Client: Which surface does this 87-residue minibinder cover on its target, an HTH marR-type domain-containing protein from Chloroflexota?

Target sequence: MPSWTFITNHGAVLTLIAEREQVTAREIADNLNITERSVHRIITDLENEGYIERRREGRVNFYTVDHDLPLRKGVVRDTVVGDLLTTLLQGRDNK

Starting binder: SNEEKEYENLFKRLEKSFKRIIKRNLKRYGLEEVSDKKIERIANRFLDTQKKKYPNLPSLYEVLIIFDEFLDFLEEEIEKLKKEKNQ

This is the structural model for those sequences.
């Protein structure tokens, strides 16, 4: 049985990227208590699959997220990134 | 407490999201006749199991796990509903 930890970290990194306009790998690693190497690997995975697009200006990374890509292939493929992000991020900016 | 309010708000957001997701996926399979009330019952049946597992505010990682387990649950529910339609 595949470990859910793999998908959980990708979802967590994606969520932090979607939340912030710009963010460093170190900031992500510190927030999630994982290594920077792991963050770089996850970002590469997300970029290769089209979930994020990275633009670098000097030492700063800017990300855009494709909210329309499915979270899972197969029977429930009409469940998209935006569904997850709306659930996780809605209400955090409400005071 | 504030954590109790956050818990209730989180599960309200999960319910809203899961109902929307169920409806969208049912439409793909021609199951649009399933009422909004039945969709709500399906979503809450899953969420009731999750509230037992997570009596306190779930972490980010735990919410991601809830979402993934929901997708497994929904796959099974779609198969059940297809069988009911064909009988």

Consultant: Its first and third helices cover the target's loop from Leu71 to Thr79, the following helix bearing Asp83 and Thr87, and a patch around Ala12. Every structure and binding verdict here comes from computation, not measurement.

Client: Take the start as the reference, meaning the best design so far. Binder Ile21, in helix 1, rests against target Thr79 and Asp83. How does Ile21Lys stack up?

Consultant: Far behind in predicted binding. No reliable bound arrangement emerges. Despite the nearby acid, this spot probably needs compact hydrophobic packing more than a flexible charge.

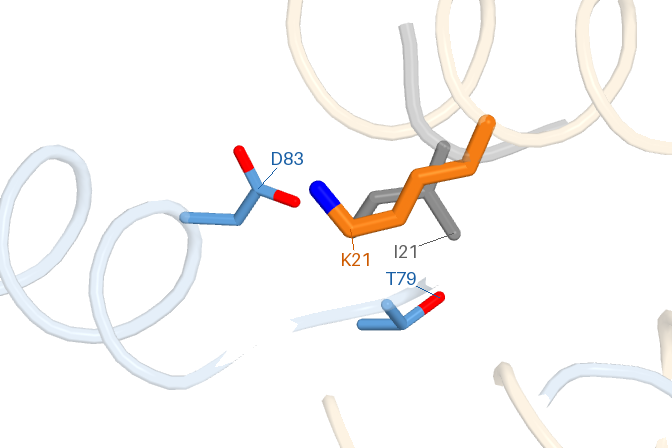
Ile21Lys beside target Thr79 and Asp83, with the old side chain gray, the new orange and target residues blue. These views use one predicted model apiece and draw its polar contacts as dashes; only those that persist from model to model count as bonds in the text.

Client: Binder Arg24 hydrogen-bonds to target Asp78's backbone and pairs with Asp83. Leu64, in binder helix 3, touches target Thr8, Gly11, Ala12 and Leu84. With Arg24Asn/Leu64Thr, is binding tightened or loosened?

Consultant: Greatly loosened, the prediction suggests, and the binder's placement becomes uncertain. Losing either the salt bridge or the hydrophobic bulk could be responsible.

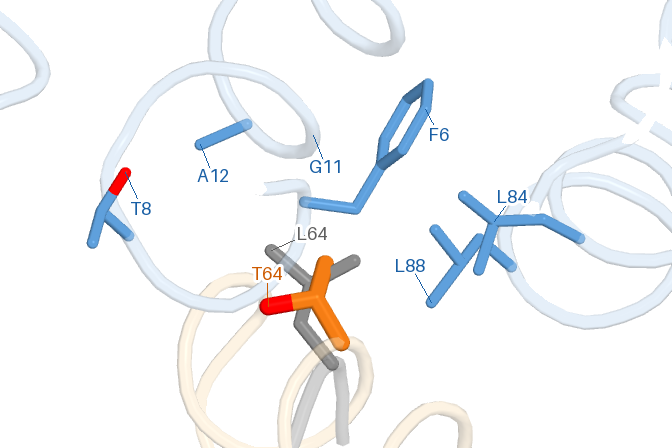
Leu64Thr among target Thr8, Gly11, Ala12 and Leu84.

Client: Leu14, in binder helix 1, leans on target Thr87. Does Leu14Lys damage binding?

Consultant: It does; predicted binding suffers. There is no dependable complex to inspect, but lysine may cover the threonine's methyl group less well than a nonpolar residue.

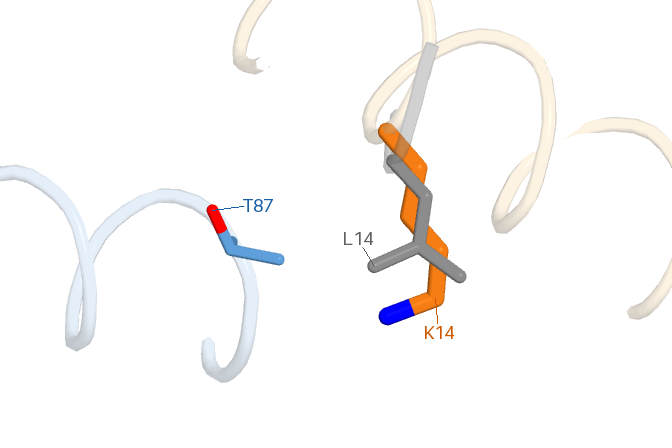
Leu14Lys next to target Thr87.

Client: Binder Ser17, one turn along, hydrogen-bonds to target Thr87. Does Ser17Thr make a weaker binder?

Consultant: Not weaker; it is predicted to be stronger, and becomes the reference. Threonine keeps that bond and also touches target Asp83. Its extra methyl probably adds packing without sacrificing the hydroxyl.

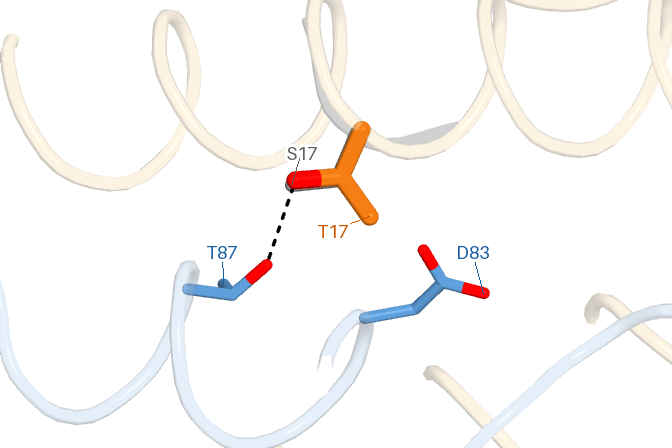
Ser17Thr with target Asp83 and Thr87.

Client: Asn25, in binder helix 1, hydrogen-bonds to target Thr79 and Asp78's backbone, while Val63, in helix 3, touches target Leu88. How does Asn25His/Val63Gln compare with the reference?

Consultant: Ahead of it in the prediction, so both mutations carry forward. His25 bonds to the backbones of target Val76 and Asp78 and rests on Thr79; Gln63 still meets target Leu88. Histidine may grip the loop better, but neither mutation can be credited alone.

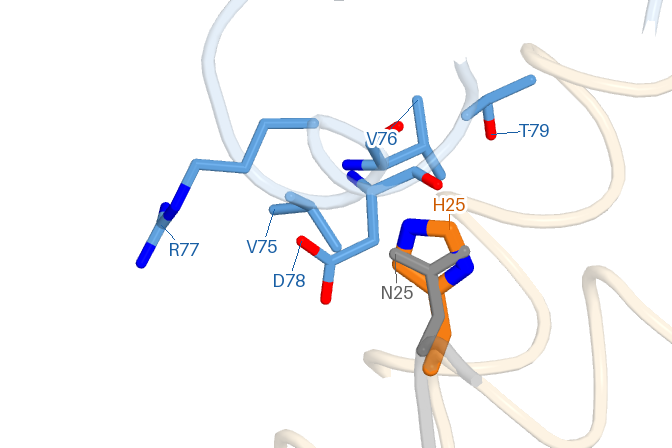
Asn25His against target Val76, Asp78 and Thr79.

Client: The binder's Leu71, in helix 3, contacts target Arg72, Val76 and Thr79. Does Leu71Ile tighten or loosen binding?

Consultant: It loosens it, going by the model. Isoleucine keeps those partners and adds the target's own Leu71, but binder Glu75 loses its salt bridge to target Arg72 and its contact with Val76. Branching nearer the backbone may disturb the neighboring fit.

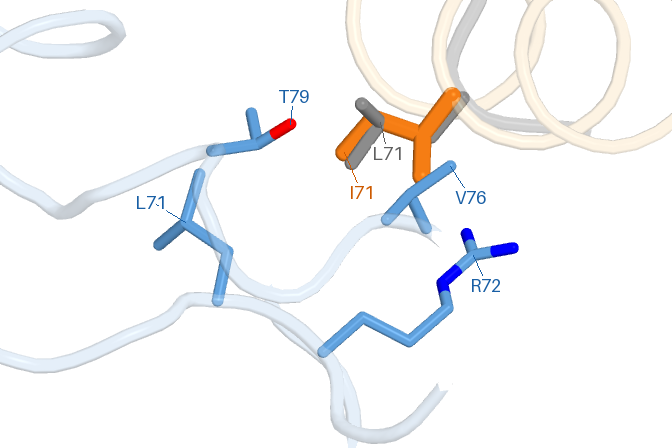
Leu71Ile amid target Leu71, Arg72, Val76 and Thr79.

Client: Binder Arg24 and His25 both hold the target loop's backbone. Assess whether Arg24Lys/His25Asn damages binding.

Consultant: It does; computed binding suffers badly. Lys24 retains arginine's kinds of contact, whereas Asn25 makes only a hydrogen bond to target Thr79. A weaker hold on the loop is a plausible cause, though lysine may contribute too.

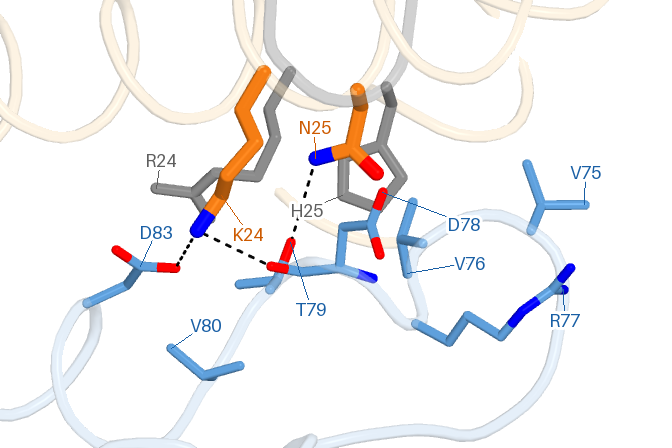
Arg24Lys/His25Asn near target Val76, Asp78, Thr79 and Asp83.

Client: Tyr29, in binder helix 1, touches target Val75 and bonds to its backbone. Glu75, in helix 3, meets target Arg72, Val75 and Val76. Is Tyr29Ala/Glu75Asp a weaker binder?

Consultant: Yes, much weaker, as modelled. Ala29 has no lasting contact, and Asp75 only grazes target Val75. Both replacements seem too short to engage the loop.

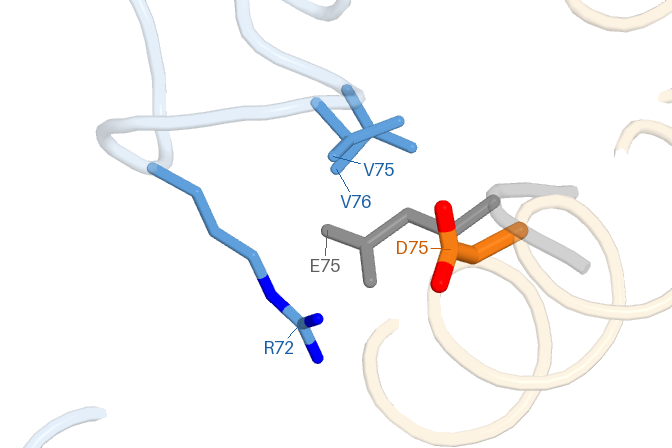
Glu75Asp beside target Arg72, Val75 and Val76.

Client: Binder Thr17 contacts target Asp83 and Thr87, and Arg24 also engages that aspartate. Where does Thr17Gly/Arg24Tyr stand against the reference?

Consultant: Far behind, by prediction. Gly17 hardly reaches target Thr87. Tyr24 hydrogen-bonds to target Asp83 and Asp78's backbone but cannot form a salt bridge. The missing charge and glycine's tendency to destabilize helices could both matter.

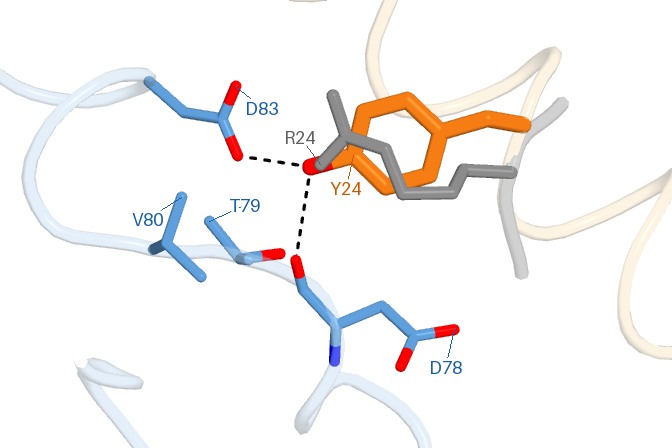
Arg24Tyr with target Asp78, Thr79 and Asp83.

Client: In binder helix 1, Leu10 just brushes target Thr87, while Leu14 lies against it. With Leu10Gln/Leu14Phe, is binding tighter or looser?

Consultant: Tighter, by the look of the prediction, making this the reference. Gln10 hydrogen-bonds to target Thr87's backbone, and Phe14 maintains the packing there. The new bond, the broader ring, or both may help.

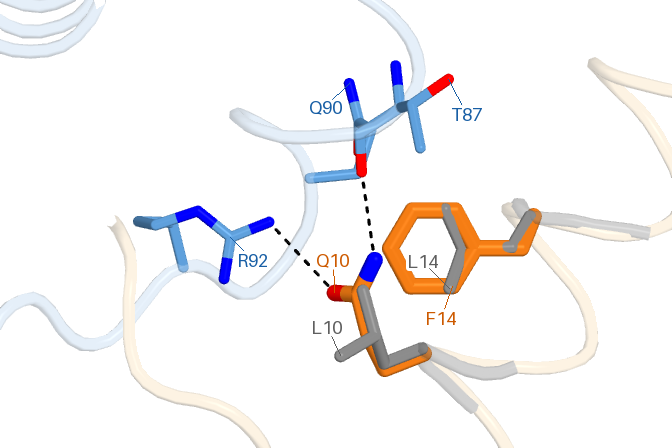
Leu10Gln/Leu14Phe near target Thr87, Gln90 and Arg92.

Client: Binder Gln63 sits against target Leu88. Does Gln63Ile harm binding?

Consultant: It does; expected binding falls sharply. Isoleucine touches the same leucine, so the contacts don't explain the drop.

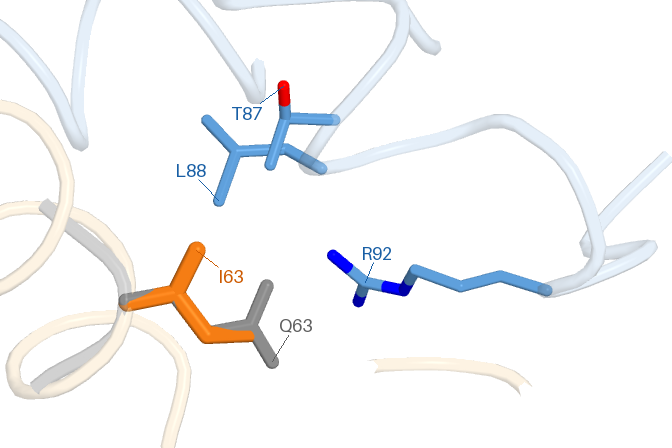
Gln63Ile beside target Thr87, Leu88 and Arg92.

Client: Leu60, in binder helix 3, covers target Ala12 and Thr15. Might Leu60Phe weaken the binder?

Consultant: Yes, it is predicted to be weaker. The ring keeps both contacts and reaches target Leu32 as well, but its rigid bulk may suit this patch less well.

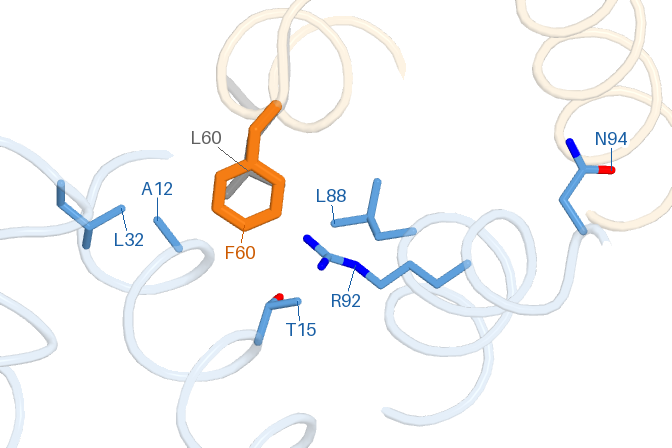
Leu60Phe with target Ala12, Thr15 and Leu32.

Client: Binder Phe14 touches target Thr87, and Phe67, in helix 3, nestles among target Leu71, Thr79, Asp83 and Leu84. How does Phe14Leu/Phe67Thr stack up?

Consultant: Far behind the reference in computed binding, with no trustworthy docked structure. Earlier designs dock with Leu14, so I suspect the missing ring at 67, although that mutation isn't isolated.

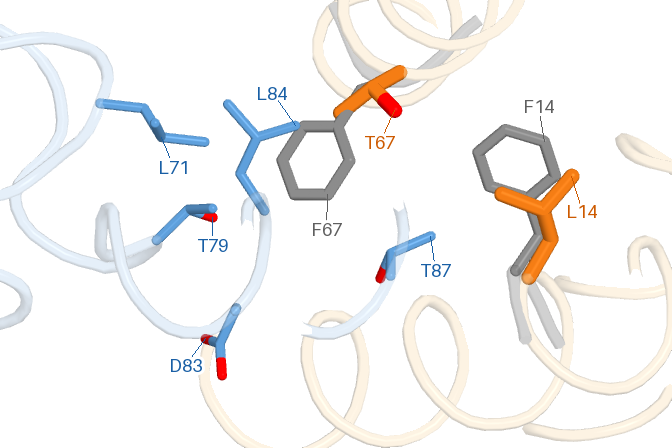
Phe14Leu/Phe67Thr among target Leu71, Thr79, Asp83, Leu84 and Thr87.

Client: Binder Leu71 now rests on target Arg72 and Thr79. Does Leu71Tyr tighten or loosen the hold?

Consultant: It loosens it greatly in the model, leaving no convincing placement. Tyrosine is probably too bulky for a site where even isoleucine falls short of leucine.

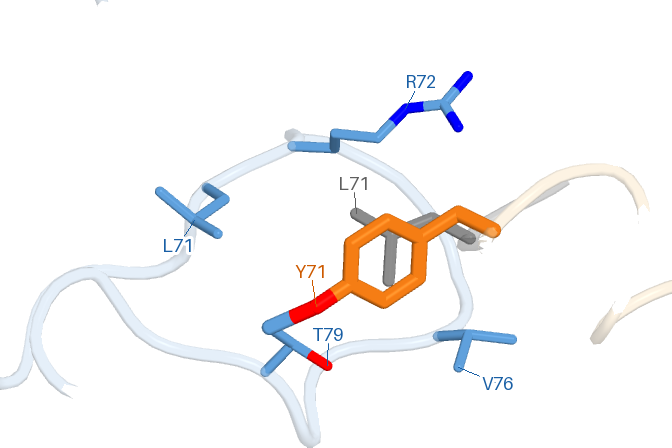
Leu71Tyr near target Leu71, Arg72, Val76 and Thr79.

Client: In binder helix 1, Arg20 forms a salt bridge with target Asp83, and His25 bonds to the loop backbone. Is Arg20His/His25Tyr damaging?

Consultant: It is; predicted binding suffers heavily. His20 makes no persistent contact, and Tyr25 touches only target Val76, without the backbone bonds. Losing polar anchors at both positions likely costs the design.

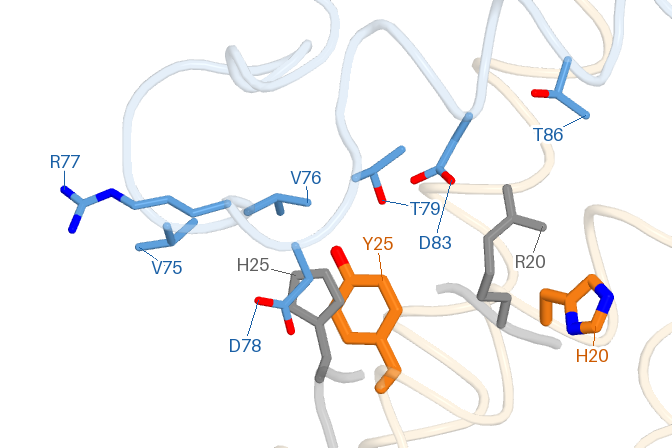
Arg20His/His25Tyr beside target Val76, Asp78 and Asp83.

Client: One turn beyond that same His25, binder Arg28 lies against target Arg77 and pairs with Asp78. Would His25Ile/Arg28Gln bind more weakly?

Consultant: Yes, far more weakly, the prediction says. Ile25 touches target Val76 and Asp78, and Gln28 only the latter. Their predecessors' backbone bonds and salt bridge vanish, as do contacts from binder Thr17 and Arg20. That apparently outweighs removing a positive charge near target Arg77.

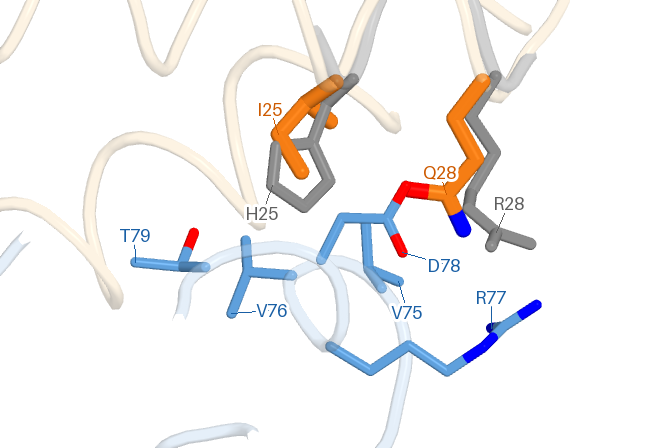
His25Ile/Arg28Gln against target Val76, Arg77 and Asp78.

Client: Which design is best overall?

Consultant: The one carrying Leu10Gln/Leu14Phe/Ser17Thr/Asn25His/Val63Gln. Its predicted binding is far better than the start's, and its interface is modelled with confidence.

Final binder: SNEEKEYENQFKRFEKTFKRIIKRHLKRYGLEEVSDKKIERIANRFLDTQKKKYPNLPSLYEQLIIFDEFLDFLEEEIEKLKKEKNQ

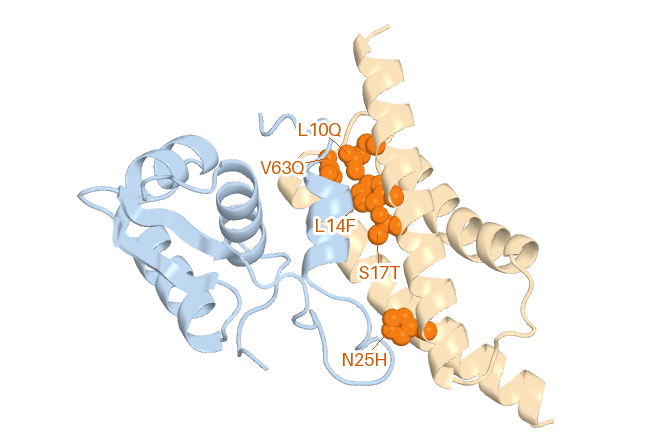
The final complex, with the target pale blue, the binder pale orange and side chains differing from the start as orange spheres.

Client: So what does this target want from a binder?

Consultant: Along helix 1, the predictions favor Gln10, Phe14 and Thr17 combining hydrogen bonds and packing around target Thr87. They favor arginines at 20, 24 and 28 facing target Asp83 and Asp78, hydrophobic Ile21 among them, and His25 and Tyr29 bonding to the loop backbone. Several of these preferences rest on paired mutations.

On helix 3, they favor leucines at 60, 64 and 71, an aromatic Phe67, glutamine over isoleucine at 63, and a Glu75 long enough to reach target Val75. Binder Asp68 and Asp72 pair with target Arg72, though neither is varied.

They argue against lysine at packing positions 14 and 21, larger rings at 60 and 71, and giving up the salt bridges to the target's aspartates or the bonds to its loop. Touching an extra target residue does not by itself improve predicted binding.